Client: The target is a cytoplasmic protein from Bacillota, and its site features a loop arginine that both chains of my antibody Fv reach.

Target sequence: MGKSEINEEGIWTYIDWEIPPNQVSYPGGFPDFKSAGLVRQEVPIGEFNRYDIDFAKADELAPNGPKLDENTWHHHEDLTTMQEVNKEMHRRFRHMGGMSLAKKLKD

Starting Fv: VH: QVQLVQSGAEVKKPGASVKVSCKAFGYSDGLITIHWVRQAPGQGLEWVGWIVLDEIVKNYAQKFQGRVTMTRDTSISTAYMELSRLRSDDTAVYYCARHEFDEDTGEIRDYWGQGTMVTVSS VL: DIQMTQSPSSVSASVGDRVTIACRASQSILKFLNWYQQRPGKAPQLLIYAASRLQSGVPSRFSGSGSGTDFTLTINSLQPEDFATYYCQQYYTRSDTFGGGTKLEIK

Modelled complex:
Amino acid sequence: MGKSEINEEGIWTYIDWEIPPNQVSYPGGFPDFKSAGLVRQEVPIGEFNRYDIDFAKADELAPNGPKLDENTWHHHEDLTTMQEVNKEMHRRFRHMGGMSLAKKLKD
Amino acid sequence: QVQLVQSGAEVKKPGASVKVSCKAFGYSDGLITIHWVRQAPGQGLEWVGWIVLDEIVKNYAQKFQGRVTMTRDTSISTAYMELSRLRSDDTAVYYCARHEFDEDTGEIRDYWGQGTMVTVSS
Amino acid sequence: DIQMTQSPSSVSASVGDRVTIACRASQSILKFLNWYQQRPGKAPQLLIYAASRLQSGVPSRFSGSGSGTDFTLTINSLQPEDFATYYCQQYYTRSDTFGGGTKLEIK
Repeated sequence: MGKSEINEEGIWTYIDWEIPPNQVSYPGGFPDFKSAGLVRQEVPIGEFNRYDIDFAKADELAPNGPKLDENTWHHHEDLTTMQEVNKEMHRRFRHMGGMSLAKKLKD
Repeated sequence: QVQLVQSGAEVKKPGASVKVSCKAFGYSDGLITIHWVRQAPGQGLEWVGWIVLDEIVKNYAQKFQGRVTMTRDTSISTAYMELSRLRSDDTAVYYCARHEFDEDTGEIRDYWGQGTMVTVSS
Repeated sequence: DIQMTQSPSSVSASVGDRVTIACRASQSILKFLNWYQQRPGKAPQLLIYAASRLQSGVPSRFSGSGSGTDFTLTINSLQPEDFATYYCQQYYTRSDTFGGGTKLEIK
């Protein structure tokens, strides 16, 4: 079972059940995969377009080559950078962040 | 699987606004972009704009800049297109189309609403 | 905006014929081109994406080719249900554009 914490600055962190555990903080409600050590590479692709184009651009421009089959591209909140993250980690922590952000926006 | 249902036909006077809704039924876990496309009677397809459903990224055709707004309410699976300062040459069927991208396979699936006739007449 | 020039504007053909429809972009769009079919009174339907990839359920008699600026849609053995209008669409830029359409009529 994972757990979540909030620090004195109002920043959420989710800690998963792995050994050793992964931790992802959500400054501004967005998952910080880079600080969590979960980013294989980052790729500036310019102004975001639709998913299929952005994935193709990221694969083409990636400094360490196209993403691995077990990974996916995460659209960074700067709206110009793609981050390569493991599919399961992306789903795990994006899901938590998405729920937290939606809850904040409704409050 | 996914079905798109659009709001009903509208008759408007020049200078008015119209808001067309597009509600999705069914489940999908693909990455989604909503396109709005119009077709004047006897004419071809004309792109109006697109909005990415899960992110605040969108773009409009130049001729509609300043007159069109595309929004979405993900809690009810509905996208909207609002067109203001209507002119007689805005008379057309307005379609919503949903592109789903499978990030694992690279496949695209599309779904289209039934179209909404917007008539602008005196 | 990228202009898409579609030719011919109409074509008459018989069942069993091979039909080729051309689409030219005013600048390179790499492979980011869709082909749509629109039967009379119906919404359009995607046939081909990424210039040459058939959407699931599309008959193999349809094929797409090209990259850069010159693209073709081919129907190898025309069937009665293929009489429709066909549109190309570029989606390389953030501002999509459609070709003018090609009406395929029975002879």

Consultant: That is Arg50, numbering sequentially along each chain. Antibody residues carry VH or VL, and all others belong to the target. Every structure and binding change here is a computed prediction, not an observation.

Arg50 lies against VH Thr33, VH His35, VH Trp50 and VH Val52 and forms a salt bridge with VL Asp96. Nearby, VH Leu31 and VH Phe101 cover Tyr51 and Phe55, while VL Arg94 pairs with Glu47 and VH Asp104 with Lys87.

Client: Does VH Ile32→Thr + VH Thr33→Ile + VH Val52→Lys + VH Asp54→Glu compromise recognition of the target?

Consultant: Yes, predicted recognition suffers badly. In the starting design, VH Thr33 and VH Val52 touch Arg50, VH Ile32 grazes Tyr51, and VH Asp54 has no steady partner. A lysine beside Arg50 could repel it, but the mutant cannot be placed reliably, and no single substitution can be blamed.

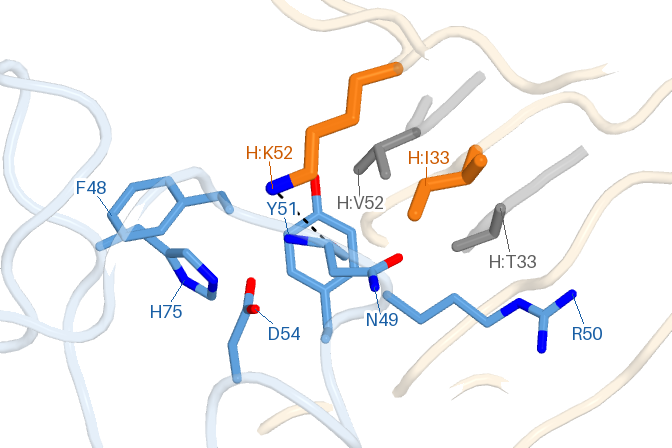
VH Val52→Lys and VH Thr33→Ile near Arg50 and Tyr51, with old side chains gray, new ones orange and target residues blue. Throughout, dashed lines are the polar contacts of just the one model drawn; only those that persist from model to model count as bonds in the text.

Client: Is VH Asp54→Ile + VL Phe32→Arg worth synthesizing if my goal is tighter predicted binding?

Consultant: Probably not; predicted binding looks unchanged. VH Ile54 gains contact with the target's Arg94. VL Arg32 keeps the phenylalanine's contact with Ile53, loses Ala56 and forms a salt bridge with Asp52. These gains and losses may cancel.

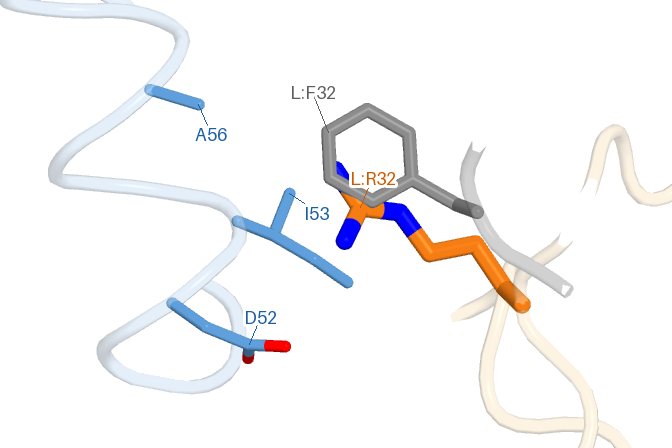
VL Phe32→Arg beside Asp52, Ile53 and Ala56.

Client: Relative to the working design, still the starting one, would VH Ile108→Asn be expected to raise or lower binding?

Consultant: It is predicted to lower it. The isoleucine rests against Asp52, and the asparagine hydrogen-bonds to it instead. Presumably that bond does not repay the lost nonpolar packing and the cost of stripping water from an amide.

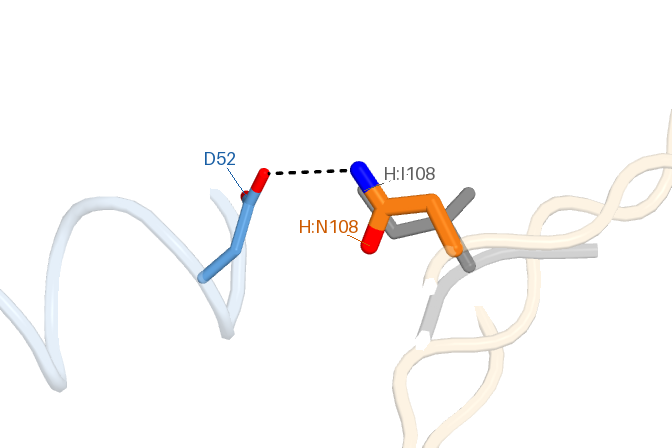
VH Ile108→Asn next to Asp52.

Client: Does VH His35→Tyr + VH Ile108→Asn + VL Phe32→Ile + VL Arg94→Leu compromise recognition?

Consultant: Yes, severely in the model, which finds no dependable arrangement for the complex. The mutant repeats the unfavorable asparagine, enlarges a neighbor of Arg50 and removes the ring lying on Ile53 and Ala56. Leucine also cannot replace the salt bridge from VL Arg94 to Glu47. Any of these could contribute.

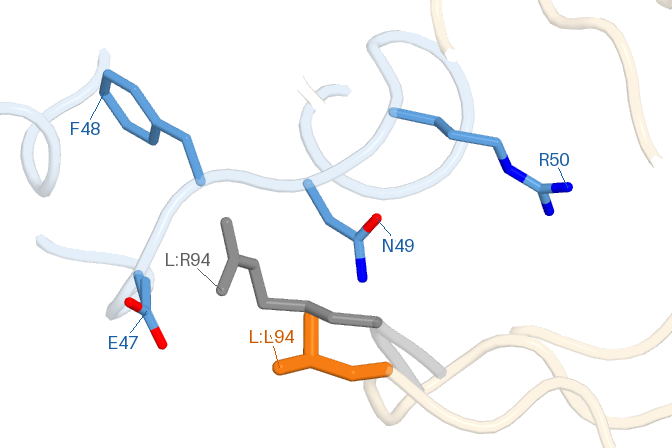
VL Arg94→Leu with Glu47, Phe48, Asn49 and Arg50.

Client: Is VH Ile108→Val + VL Phe32→Leu + VL Tyr92→Trp + VL Arg94→Leu worth making?

Consultant: No, it is predicted to bind far worse. The original residues meet Asp52, Ile53, Asn49 and Glu47, respectively, and the new contacts are too uncertain to describe. Losing the Glu47 salt bridge is again a suspect, though other substitutions again accompany it.

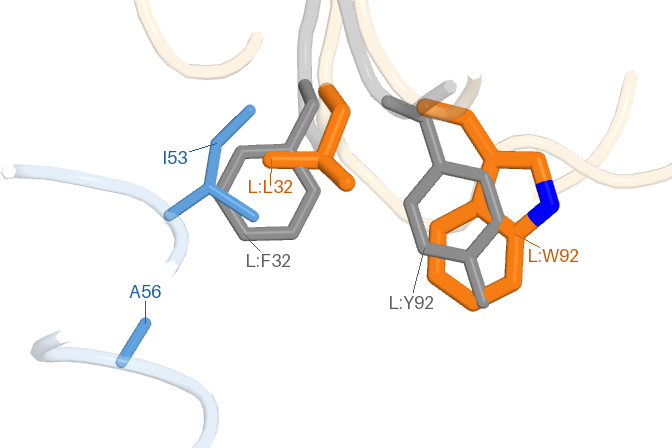
VL Phe32→Leu and VL Tyr92→Trp near Ile53 and Ala56, overlaid on the earlier design's pose.

Client: Would VH Ile32→Val + VH Val52→Ser + VH Val57→Phe + VL Thr93→Gln be expected to raise or lower binding?

Consultant: Neither; predicted binding is about the same. VH Phe57 extends beyond the valine's partner, Phe48, to Tyr51 and His75. However, the small VH Ser52 loses Arg50 and only brushes Tyr51, and VL Gln93 lacks the earlier backbone hydrogen bond to Arg50. VH position 32 stays marginal. Better coverage of the rings may offset a looser hold on the arginine.

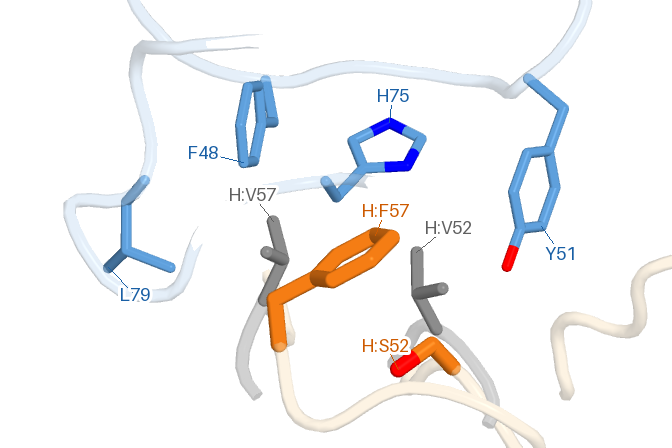
VH Val57→Phe and VH Val52→Ser near Phe48, Tyr51 and His75, with the old binder overlaid on the new pose.

Client: Does VH Leu31→Asp compromise recognition?

Consultant: Yes, modelled recognition is compromised. This CDR-H1 leucine lies against Tyr51 and Phe55. The mutant's placement is uncertain, but a carboxylate, which prefers water, is plausibly a poor partner for those aromatic rings.

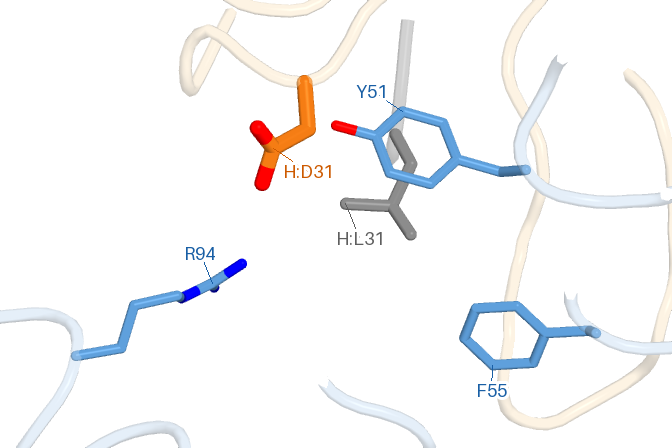
VH Leu31→Asp near the target's Tyr51, Phe55 and Arg94, overlaid on the earlier design's pose.

Client: Is VH Glu55→His worth synthesizing for tighter predicted binding?

Consultant: Probably not; computed binding stays about level. The glutamate only skims Tyr51 and His75. Histidine settles against Tyr51, but VH Leu31 loses Phe55, so one aromatic contact may simply replace another.

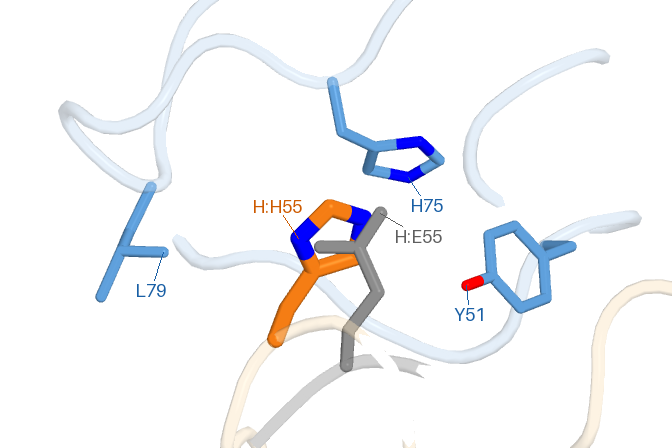
VH Glu55→His beside Tyr51, His75 and Leu79.

Client: Is VH Glu55→Leu predicted to raise or lower binding?

Consultant: Raise it, by the prediction, and this becomes the working design. Leucine sits against both Tyr51 and His75, which glutamate hardly reaches. VL Tyr91 also gains a hydrogen bond to Asp52, although VH Leu31 again loses Phe55. Since histidine brings no benefit, the gain probably reflects local fit more than mere removal of the charge.

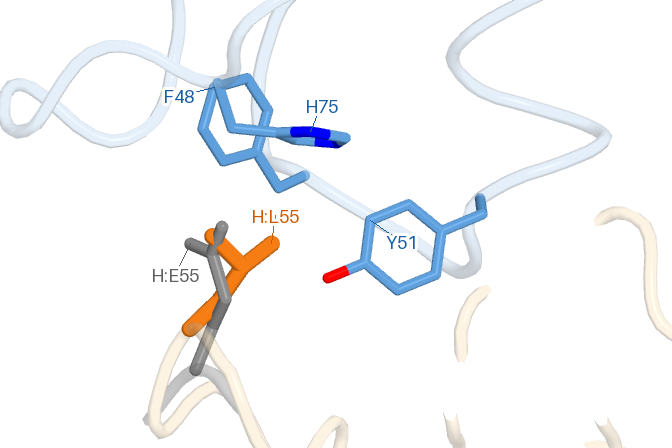
VH Glu55→Leu beside Phe48, Tyr51 and His75.

Client: Does adding VH Leu31→Ile + VH Val57→Thr + VH Phe101→Arg + VL Tyr92→His compromise recognition?

Consultant: Yes, the predicted loss is large, and no trustworthy geometry emerges. In the working design, VH Leu31 touches Tyr51, VH Val57 grazes Phe48 and Leu79, and VL Tyr92 meets Asn49 and Ile53. VH Phe101 spans Tyr51, Asp52 and Phe55. A flexible, charged arginine may be a poor substitute for that ring, but its share of the loss is unknown.

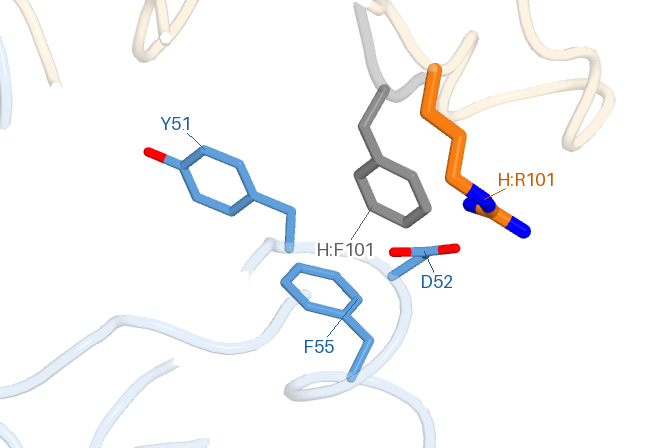
VH Phe101→Arg near Tyr51, Asp52 and Phe55, overlaid on the earlier design's pose.

Client: Is VH Asp54→Glu + VL Phe32→Tyr worth making?

Consultant: Probably not; binding looks unchanged in the model. VH position 54 stays peripheral, trading a faint touch on Tyr51 for faint ones on the target's Arg94 and Leu101. VL Tyr32 leans on Ile53 just as phenylalanine does.

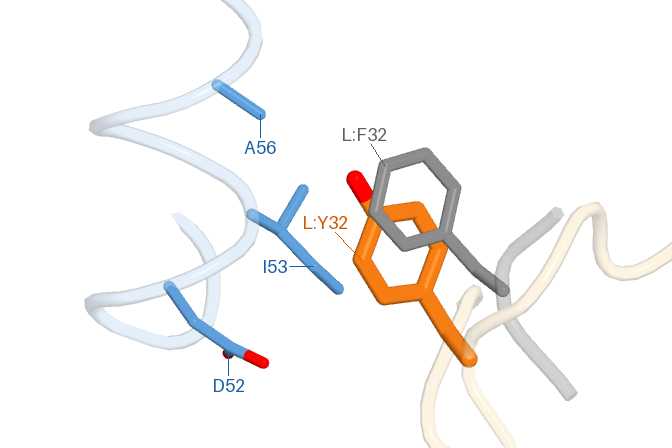
VL Phe32→Tyr beside Asp52, Ile53 and Ala56.

Client: Would VL Phe32→Tyr + VL Asp96→Glu be expected to raise or lower binding?

Consultant: Neither; predicted binding holds steady. The ring still meets Ile53, and the longer acid preserves the salt bridge to Arg50. Around that arginine, VH His35 gains contact as VH Thr33 and VH Trp50 lose it. The working design still carries only VH Glu55→Leu.

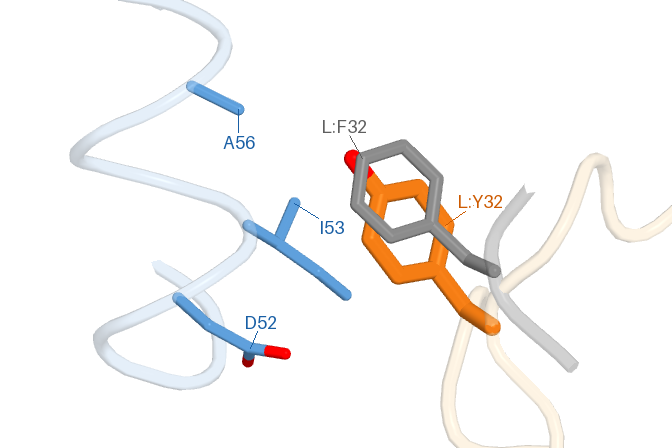
VL Phe32→Tyr with Asp52, Ile53 and Ala56.

Client: Does VH Ile108→Pro + VL Asp96→Ile compromise recognition?

Consultant: Yes, computed recognition is far poorer, with no reliable structure to inspect. Unlike glutamate, isoleucine at VL position 96 cannot pair with the charge of Arg50. Proline replaces a residue touching Asp52 and could also distort CDR-H3. Either or both may be responsible.

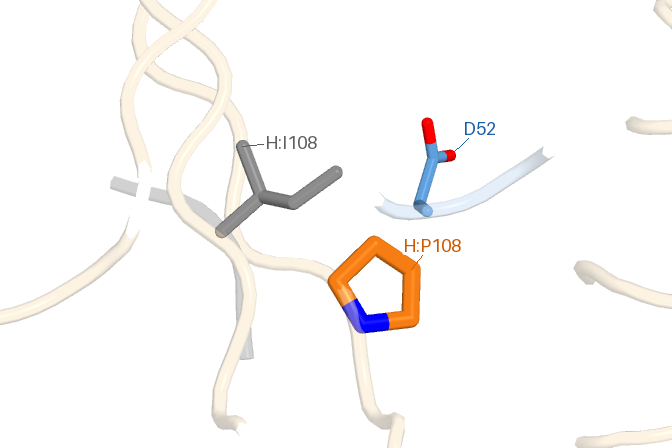
VH Ile108→Pro next to Asp52.

Client: Is VH His99→Glu + VH Glu103→Asp + VL Phe32→Tyr + VL Thr93→Ser worth synthesizing?

Consultant: Yes, likely worth it: predicted binding improves, and all four enter the working design. VH His99 has no steady partner, whereas VH Glu99 forms a salt bridge with Arg50. VH Asp103 keeps the Phe55 contact and Thr72 hydrogen bond and adds a salt bridge to Arg91. VL Tyr32 stays on Ile53, while VL Ser93 gives up backbone hydrogen bonds to Asn49 and Arg50. The new charge pairs are a plausible cause, though neither is tested alone.

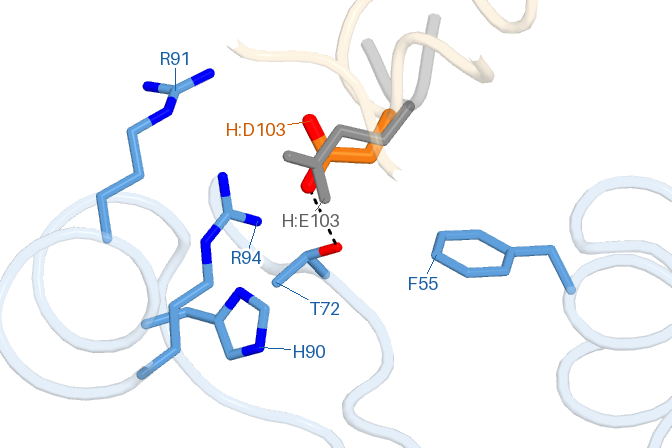
VH Glu103→Asp among Phe55, Thr72 and Arg91.

Client: Against that working design, would VH Asp54→Asn + VH Leu55→Gly + VH Asp104→Tyr + VL Tyr91→Phe be expected to raise or lower binding?

Consultant: Lower it sharply, by the prediction. VH Leu55 by now rests on Phe30, Phe48 and Leu79, all of which glycine abandons. VH Tyr104 still touches Lys87 and Arg91, but without the aspartate's salt bridges. VL Phe91, lacking the hydroxyl, loses the hydrogen bond to Asp52. VH position 54 has no steady contact either way, so the other three are likelier causes.

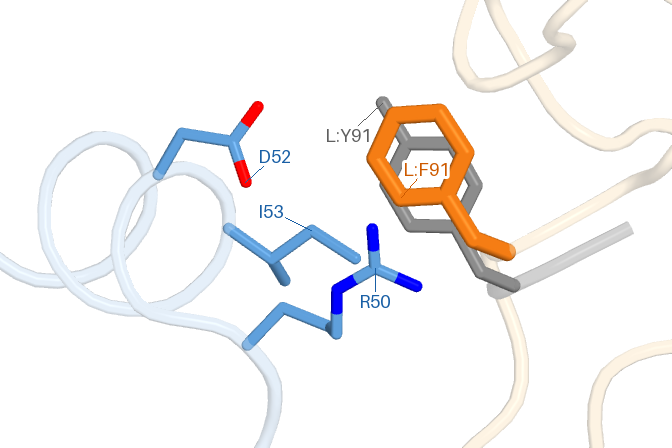
VL Tyr91→Phe beside Arg50, Asp52 and Ile53.

Client: Does VH Val52→Met + VH Leu55→Asn compromise recognition?

Consultant: No, predicted recognition improves, and both join the working design. Where valine reaches only Tyr51, the longer, flexible methionine lies against Arg50, Tyr51 and His75. VH Asn55 leaves the leucine's nonpolar partners for His75. Meanwhile VH Ile56 picks up Leu79, VH Val57 reaches His75, and VH Trp50 regains Arg50. CDR-H2 seems to repack as a whole, which may explain why the leucine can be spared.

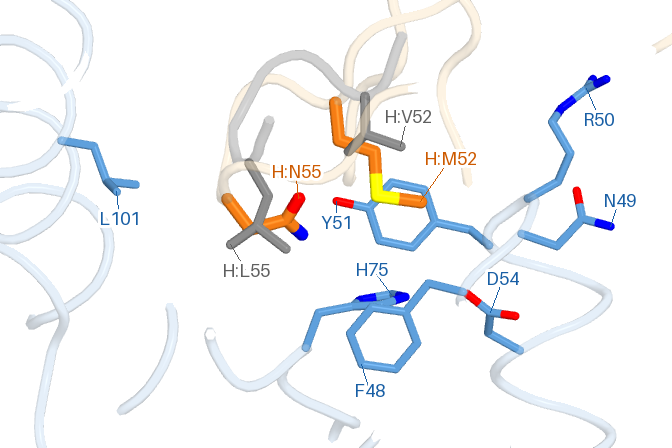
VH Leu55→Asn and VH Val52→Met near Phe48, Arg50, Tyr51 and His75.

Client: Is VH Thr33→Ile + VH Met52→Lys worth making for tighter predicted binding?

Consultant: No, it is expected to bind worse. VH Ile33 contacts Arg50 and Tyr51, where threonine only brushes Tyr51. VH Lys52 keeps Tyr51 and makes hydrogen bonds to His75 and the Asn49 backbone, plus a salt bridge to the target's Asp54. Yet the methionine's contact with Arg50 disappears, and VH Asn55 and VH Val57 lose His75. Burying a charge near Arg50 may cost more than the new bonds return, but the contacts alone do not settle it.

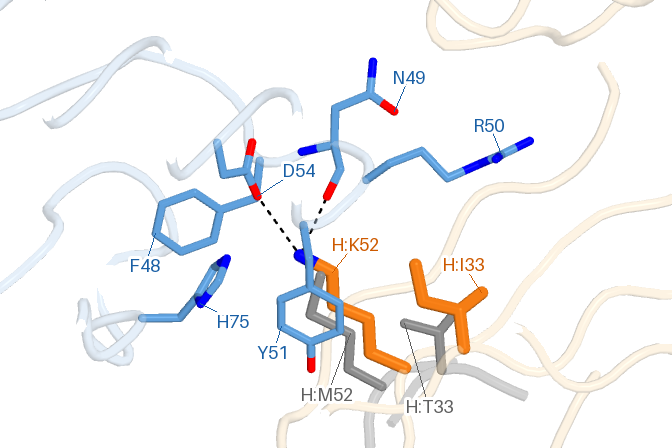
VH Met52→Lys and VH Thr33→Ile near the target's Asn49, Arg50, Tyr51, Asp54 and His75.

Client: Which design comes out best overall?

Consultant: The one carrying VH Val52→Met + VH Glu55→Asn + VH His99→Glu + VH Glu103→Asp + VL Phe32→Tyr + VL Thr93→Ser. It is predicted to bind far better than the starting design, and its interface is modelled with confidence.

Its sequence: VH: QVQLVQSGAEVKKPGASVKVSCKAFGYSDGLITIHWVRQAPGQGLEWVGWIMLDNIVKNYAQKFQGRVTMTRDTSISTAYMELSRLRSDDTAVYYCAREEFDDDTGEIRDYWGQGTMVTVSS VL: DIQMTQSPSSVSASVGDRVTIACRASQSILKYLNWYQQRPGKAPQLLIYAASRLQSGVPSRFSGSGSGTDFTLTINSLQPEDFATYYCQQYYSRSDTFGGGTKLEIK

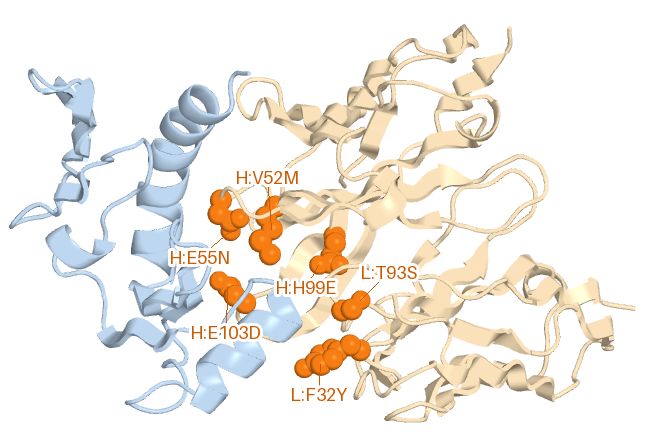
The whole final complex, with the target pale blue, the binder pale orange and side chains that differ from the start as orange spheres.

Client: So what does this target want from a binder?

Consultant: The predictions favor acids facing its basic residues: VH Glu99 and VL Asp96 at Arg50, VH Asp103 at Arg91, and VH Asp104 at Lys87. Glutamate also appears acceptable at VL position 96. For the target's acids, they favor keeping VL Arg94 opposite Glu47 and VL Tyr91 hydrogen-bonded to Asp52.

They also favor nonpolar side chains around those pairs: VH Leu31 and VH Phe101 on Tyr51 and Phe55, VH Trp50 and VH Met52 along Arg50, and VH Ile108 against Asp52. VH position 54 and VL position 32 accept some variety, while the preference at VH position 55 seems to depend on its neighbors.

The clearest things to avoid are aspartate at VH position 31 and asparagine at VH position 108, each unfavorable alone. Combined mutants argue less directly against removing the salt bridges, putting arginine at VH position 101, glycine at VH position 55 or proline at VH position 108, and pairing VH Ile33 with VH Lys52. In these predictions, a new polar bond does not reliably make up for lost packing.